# Mutating a minibinder against Plasmodium profilin

Target, Plasmodium profilin: MNGTKTTKTINEGQTILVVFNEGYAPDGVWLGGTKYQFINIERDLEFEGYNFDVATCAKLKGGLHLVKVPGGNILVVLYDEEKEQDRGKHKFMSL

Starting minibinder: DREVFADVRVLLDGKSYLIPVRLYLSDDGLEMEAEEVYELDDDGNILSRASEEIAREVYELVKLVIEVLYLRSQ

Predicted starting complex, target first:
Amino acid sequence: MNGTKTTKTINEGQTILVVFNEGYAPDGVWLGGTKYQFINIERDLEFEGYNFDVATCAKLKGGLHLVKVPGGNILVVLYDEEKEQDRGKHKFMSL
Amino acid sequence: DREVFADVRVLLDGKSYLIPVRLYLSDDGLEMEAEEVYELDDDGNILSRASEEIAREVYELVKLVIEVLYLRSQ
Repeated sequence: MNGTKTTKTINEGQTILVVFNEGYAPDGVWLGGTKYQFINIERDLEFEGYNFDVATCAKLKGGLHLVKVPGGNILVVLYDEEKEQDRGKHKFMSL
Repeated sequence: DREVFADVRVLLDGKSYLIPVRLYLSDDGLEMEAEEVYELDDDGNILSRASEEIAREVYELVKLVIEVLYLRSQ
């Protein structure tokens, strides 16, 4: 065992699943060691014959969307408002 | 016209993947480009490139999701 175990003892994948299973995330959503605040979730959005759940999470100057598709697959769309990235990320976040 | 760069992580059948995409946003619509899909380890580090079959499945899922997000922003 090595230094990958933290005092937080947080399973990031589990924090994402809680959003979809519970409809809220009391411990936040963690990705890459960064905590994102759960904002909301929209369920059963229909598009092209599929149903999606879309969750929105935010941190200071950035955020992510969690999207659950049929079959249980989950996508994380990350955005960051800092200038280190190209300017296109800021446009996407306006969605 | 604008260019957007997004890092999309996909949980597919219990495994994590990363697909960096470039989006071109114009008055005429949305175009998406992606070149590579990576398999990630449990810590989020890139292990290897995904197989061609997985890469196509990931790409198609991401394209659908990005279109949903884009259309809802209109």

All structures and outcomes here were predicted by computer, and none was measured in a laboratory.

## R2->I + I66->S

The binder's R2, in its first strand, had no consistent target contact, while I66, in its helix, rested against target V77 and F92. Scoring this candidate suggested poorer predicted binding. It could not be placed reliably on the target, so its contacts are unknown. A small polar serine may have been a poor substitute on a hydrophobic patch, but R2->I could also have contributed.

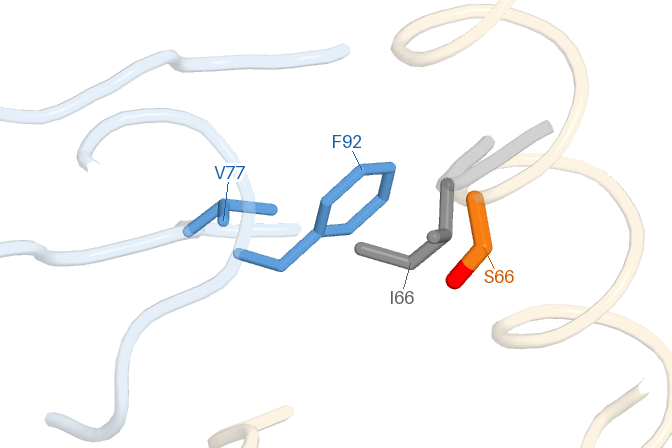
I66->S beside target V77 and F92, with the old side chain gray, the new one orange and target residues blue. In every panel, a dashed line is a polar contact in that particular model; the description keeps to bonds found in a majority of the models.

## R9->H

R9, in the binder's first strand, formed a backbone hydrogen bond with target V76. In this binder, R9->H did not appreciably alter predicted binding. Histidine kept the bond, which needs no particular side chain, and added contact with target V76 and L78, apparently too little to matter.

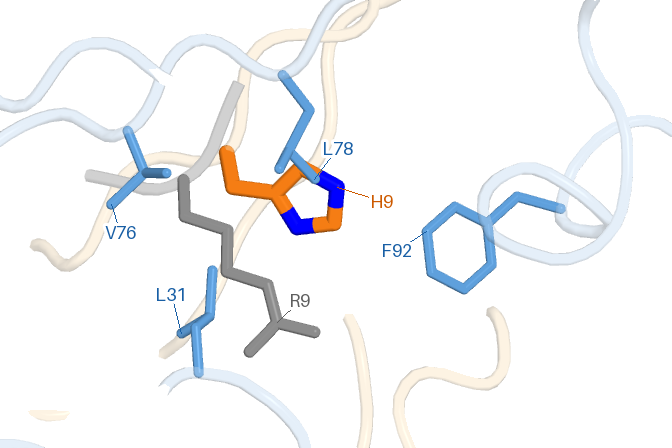
R9->H with target L31, V76, L78 and F92.

## A6->V + R9->F

In the same strand, A6 only grazed target V77 and L78, and R9 made its backbone bond to target V76. With the parent sequence as the baseline, the pair raised predicted affinity and was carried forward.

V6 settled against target V77, while F9 kept the backbone bond and reached target L31 and L78. Extra hydrophobic burial plausibly outweighed the loss of two other contacts, binder V4 with target F92 and binder I66 with target V77. Neither mutation was tested alone.

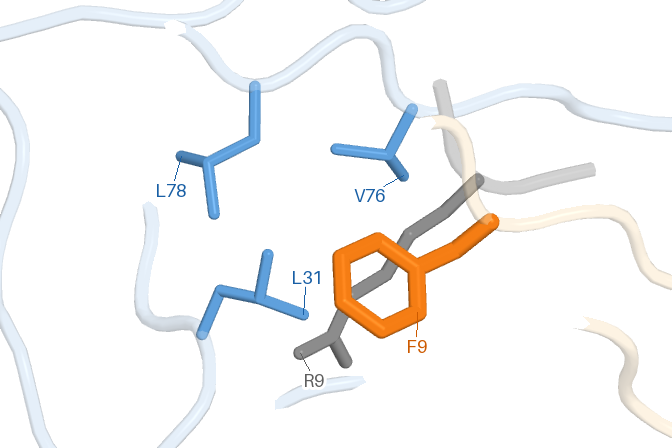
R9->F with target L31, V76 and L78.

## L69->T + Q74->G

The binder's helical L69 lay against target V54, H65, V67 and V77, whereas its terminal Q74 had no lasting contact. With both mutations in place, predicted binding was weaker than for the parent sequence.

T69 retained only target H65. The binder shifted, and its L71 and R72 lost contacts with target F47, E42 and T56. Threonine was probably too short and polar for this pocket, though the glycine may have played a part.

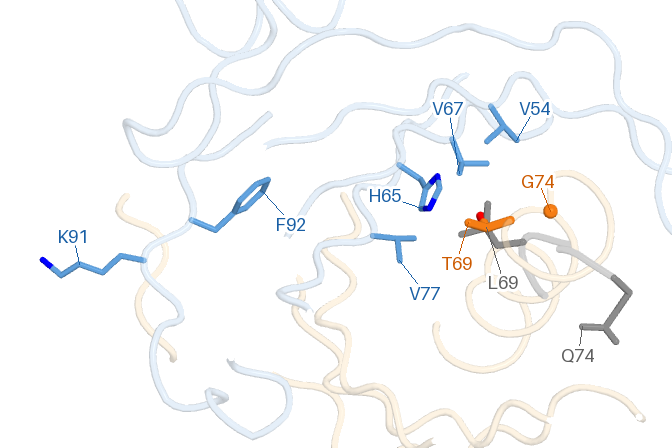
L69->T + Q74->G with target V54, H65, V67, V77, K91 and F92.

## E3->I + F9->Y

In the binder's first strand, E3 brushed target Q85, and F9 touched target L31 and L78 while bonding to the V76 backbone. Scoring this candidate suggested better predicted binding, and it became the parent sequence.

I3 only skimmed target E84. Y9 kept L31 and the backbone bond but lost L78, so the contacts do not explain the gain. Removing a negative charge near target E84 may have helped.

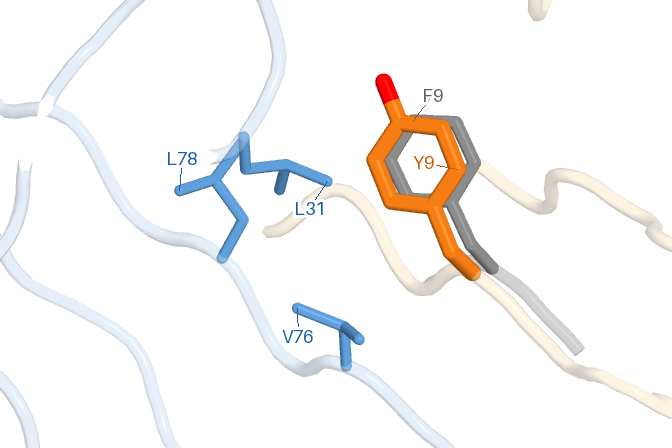
F9->Y with target L31, V76 and L78.

## V8->A + L11->N

The binder's V8 sat against target L75 and V77, and L11, further along the strand, made a backbone hydrogen bond with target I74. In this binder, the two mutations sharply reduced predicted binding.

A8 hardly reached target V76 and V77, and N11 lost the backbone bond, merely grazing target N73 and I74. Alanine and asparagine both favor strands less than the residues they replaced, so either could have loosened the pairing with the target.

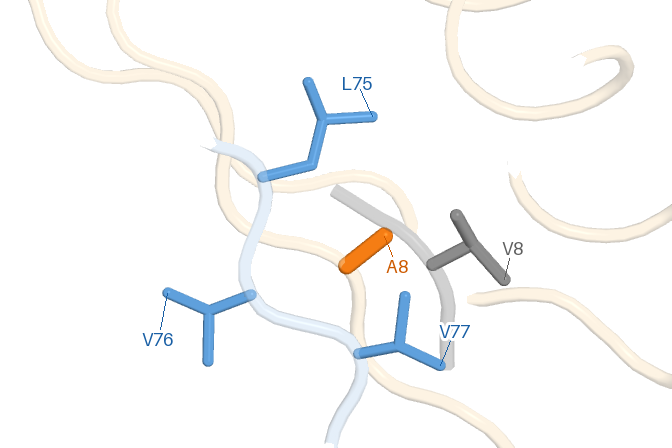
V8->A with target L75, V76 and V77.

## V68->S + S73->A

On the binder's helix, V68 touched target F47 and F52, while S73 had no persistent contact in this parent. With the parent sequence as the baseline, predicted affinity stayed about level, and the pair was not kept.

S68 still met both rings, A73 stayed clear of the target, and binder I66 regained target V77. Position 68 seemed to tolerate a small polar residue, at least in this combination.

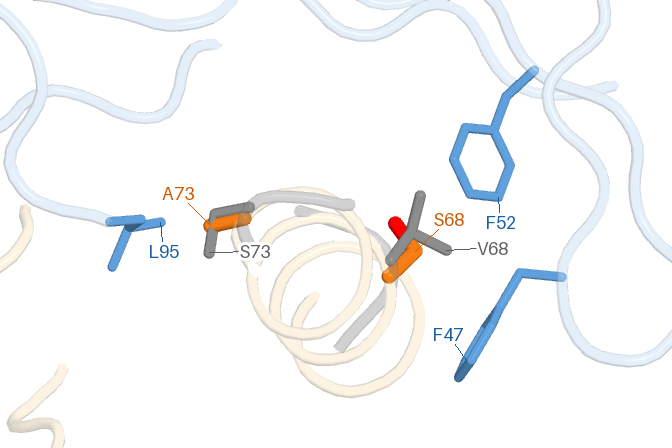
V68->S + S73->A with target F47, F52 and L95.

## L12->M

L12, in the binder's first strand, made only glancing contact with target N73. With L12->M in place, predicted binding was stronger than for the parent sequence, and the mutation was carried forward.

M12 lay against target N73, and neighboring binder L11 gained contact with target I74. The flexible, unbranched methionine may have let this end of the strand sit closer.

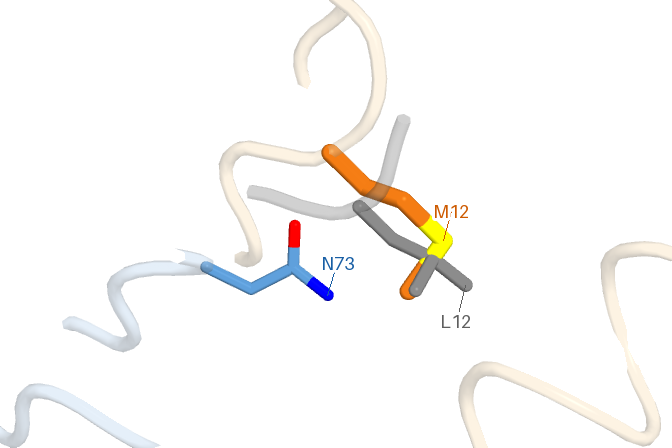
L12->M with target N73.

## F5->N + V6->Y

The binder's F5 lightly touched target L78, Y79 and K83, and its strand neighbor V6 rested on target V77. Scoring the pair suggested much poorer predicted binding.

N5 only brushed target E84. Y6 reached target V77 and Y79, but the binder moved, and its R2 and V4 lost target D86 and E84. Tyrosine may have been too bulky here, or asparagine may have weakened the strand.

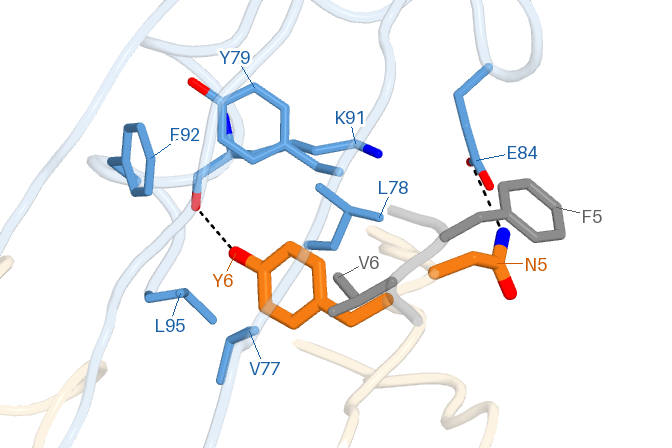
F5->N + V6->Y with target V77, L78, Y79, E84, K91, F92 and L95.

## V8->L + L71->V

V8 in the binder's strand contacted target L75 and V77, and L71 in its helix contacted target F47. In this binder, the swaps greatly reduced predicted binding.

V71 still touched F47, but L8 lost L75. Along the strand, binder V6 and Y9 lost target V77 and L31, and binder L11 lost its backbone bond. This pattern points toward position 8, without isolating it: since candidates with alanine and leucine both fared badly, valine's compact, branched shape probably mattered.

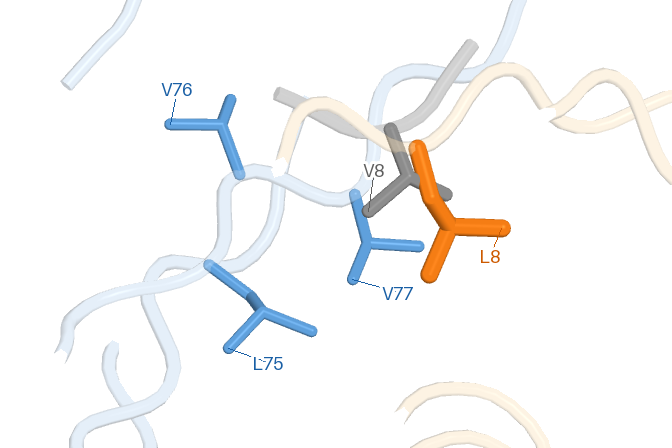
V8->L with target L75, V76 and V77.

## M12->S + Y70->I

The binder's M12 lay against target N73, and its helical Y70 against target F92. With the parent sequence as the baseline, the pair left predicted affinity essentially unchanged and was set aside.

S12 hydrogen-bonded to target N73, while I70 left F92 and only grazed target L95. Binder R2, V4 and L23 also lost contacts. Asparagine's amide suits a polar partner, so the new bond may have compensated.

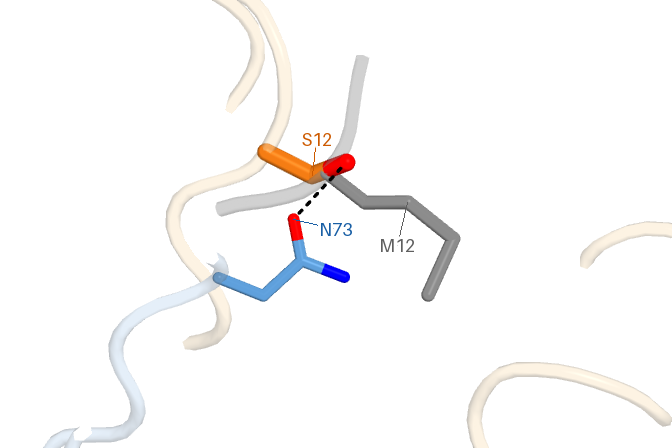
M12->S with target N73.

## L11->V + L64->R

The binder's L11 both touched target I74 and bonded to its backbone, while helical L64 sat against target F47 and F52. With these mutations in place, predicted binding was far weaker than for the parent sequence.

V11 kept only the backbone bond, and R64 kept only F52. Binder V4 also moved from target E84 to G88 and K89. Shortening one hydrophobic side chain and putting a charge on an aromatic patch could each have been costly.

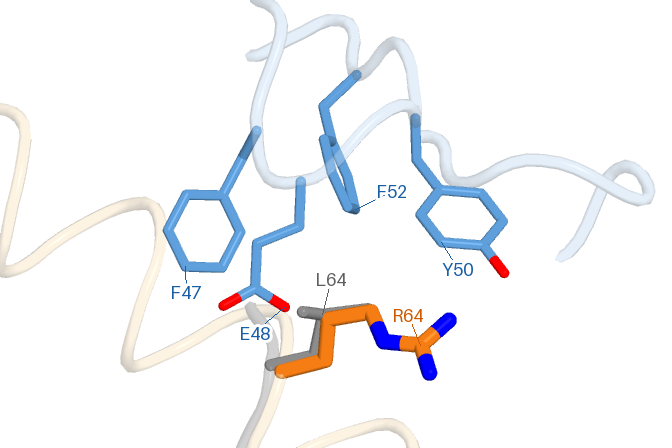
L64->R with target F47, E48, Y50 and F52.

## D7->T + L11->M

The binder's D7 and L11 made backbone bonds with target L78 and I74, respectively, and L11 also leaned on I74. Scoring this candidate suggested about the same predicted binding, so the parent sequence stayed.

Both bonds survived, T7 added contact with L78, and M11 still reached I74. Methionine was apparently long enough to stand in for leucine.

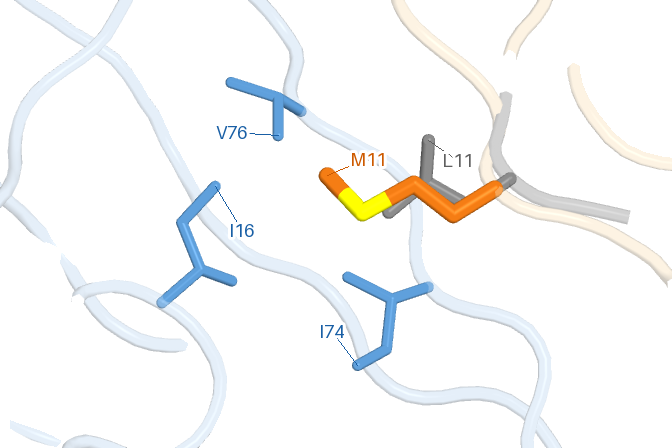
L11->M with target I16, I74 and V76.

## S16->I + L25->V

In the binder's second strand, S16 had no regular target contact, and L25 touched target F92. In this binder, the pair made little difference to predicted binding and was not retained.

I16 brushed target M1, while the shorter V25 no longer reached F92, which binder S73 also lost. These contacts were probably peripheral, or were offset as binder L69 gained target V67.

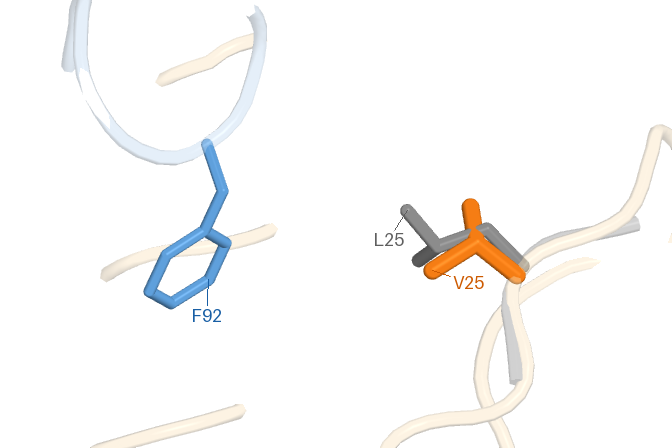
L25->V with target F92.

## L11->V + Y70->F

The binder's L11 held target I74 through contact and a backbone bond, and Y70 lay against target F92. With the parent sequence as the baseline, this candidate lowered predicted affinity substantially.

F70 preserved the F92 contact, but V11 lost the bond and only skimmed target N73 and I74. Both candidates containing L11->V fell steeply, suggesting that valine was too short here, although it was never tested alone.

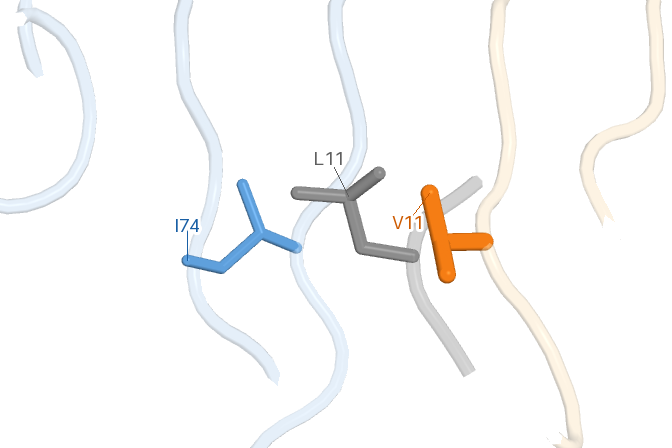
L11->V with target I74.

## L69->F

In this parent, the binder's helical L69 contacted target H65 and V77. With L69->F in place, predicted binding was much weaker than for the parent sequence.

The ring touched target V54, H65, V67, F92 and L95, yet binder V6 and V10 lost target V77 and L75. It probably wedged the strand away from its partners. A side chain can gain neighbors while the whole interface suffers.

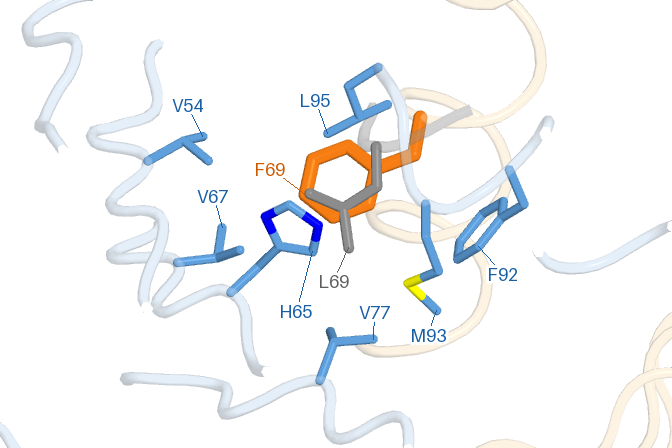
L69->F with target V54, H65, V67, V77, F92, M93 and L95.

## L11->Y + R72->M

The binder's L11 touched and backbone-bonded to target I74. Its helical R72 formed a salt bridge with target E42, hydrogen-bonded to target T56 and touched target V54. Scoring the pair suggested better predicted binding, and it became the parent sequence.

Y11 preserved both interactions with I74. M72 gave up the polar bonds and nestled against target L45, V54 and L95. Burying methionine may have been worth more than a salt bridge competing with water, though tyrosine could share the credit.

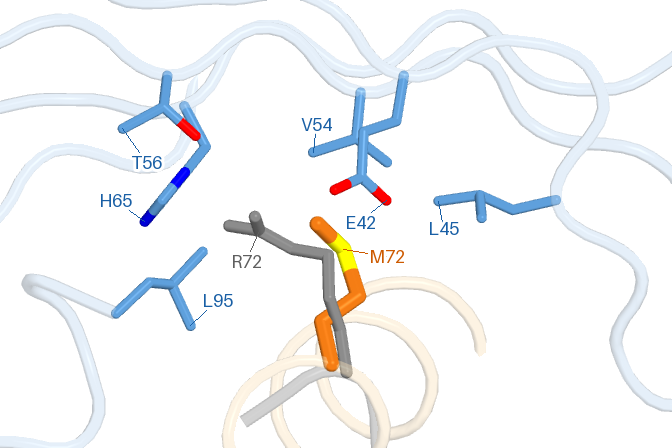
R72->M with target E42, L45, V54, T56, H65 and L95.

## V6->T + L30->I

The binder's V6 rested against target V77 and M93, while L30, in its third strand, only grazed target F92. In this binder, the pair reduced predicted binding markedly and was discarded.

T6 traded its hydrophobic contacts for a hydrogen bond to the target L78 backbone, and I30 made no stable contact. Threonine resembles valine in shape, so polarity was the likelier problem, although L30->I was not ruled out.

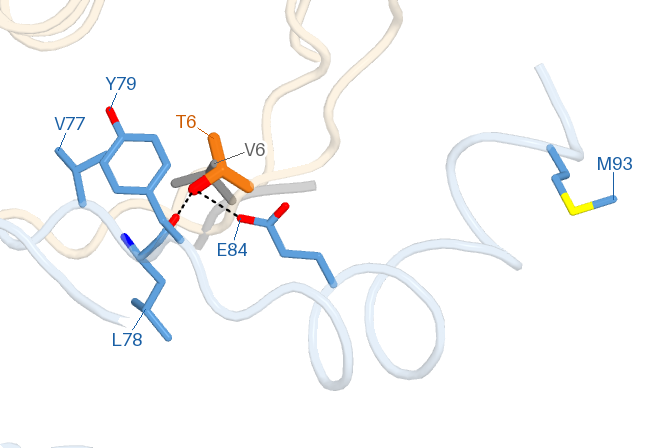
V6->T with target V77, L78, Y79, E84 and M93.

## The resulting design

The best design carried E3->I + A6->V + R9->Y + L11->Y + L12->M + R72->M. It had a confidently modelled interface and far better predicted binding than the starting minibinder.

Final sequence: DRIVFVDVYVYMDGKSYLIPVRLYLSDDGLEMEAEEVYELDDDGNILSRASEEIAREVYELVKLVIEVLYLMSQ

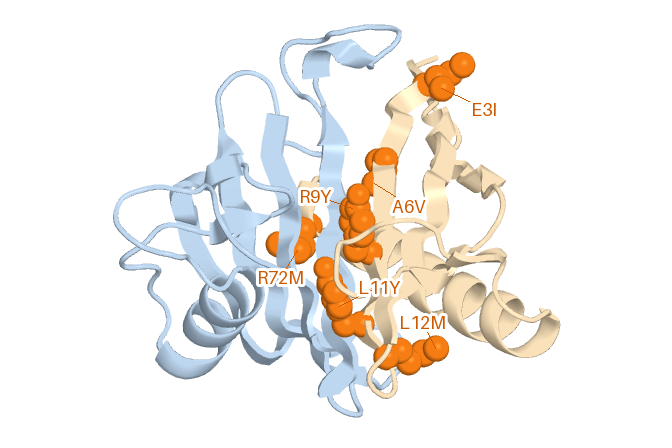
The whole final complex, with the target pale blue, the binder pale orange and side chains that differ from the start as orange spheres.

## What this target wants from a binder

The predictions favored a binder strand paired with target I74, V76 and L78 through the backbones of binder positions 11, 9 and 7. Valine suited positions 6 and 8, facing target V77, and V8 and V10 covered target L75. Position 9 did well with phenylalanine or tyrosine, and position 11 with a larger side chain: leucine, methionine or tyrosine. Beside target N73, position 12 favored methionine over leucine, with serine also tolerated.

On the binder's helix, the predictions favored hydrophobic residues of fitting size: L64 against target F47 and F52, L69 against target H65 and V77, and M72 among target L45, V54 and L95. Binder L61 and V65 also covered target L75 but were never varied. Binder positions 25, 68 and 73 appeared more forgiving.

The clearest thing to avoid was phenylalanine at binder position 69. The predictions also disfavored candidates with tyrosine or threonine at 6, alanine or leucine at 8, valine or asparagine at 11, arginine at 64, serine at 66 or threonine at 69, although each of these came with a second mutation. Overall, they favored snug hydrophobic contacts that left the strand pairing intact.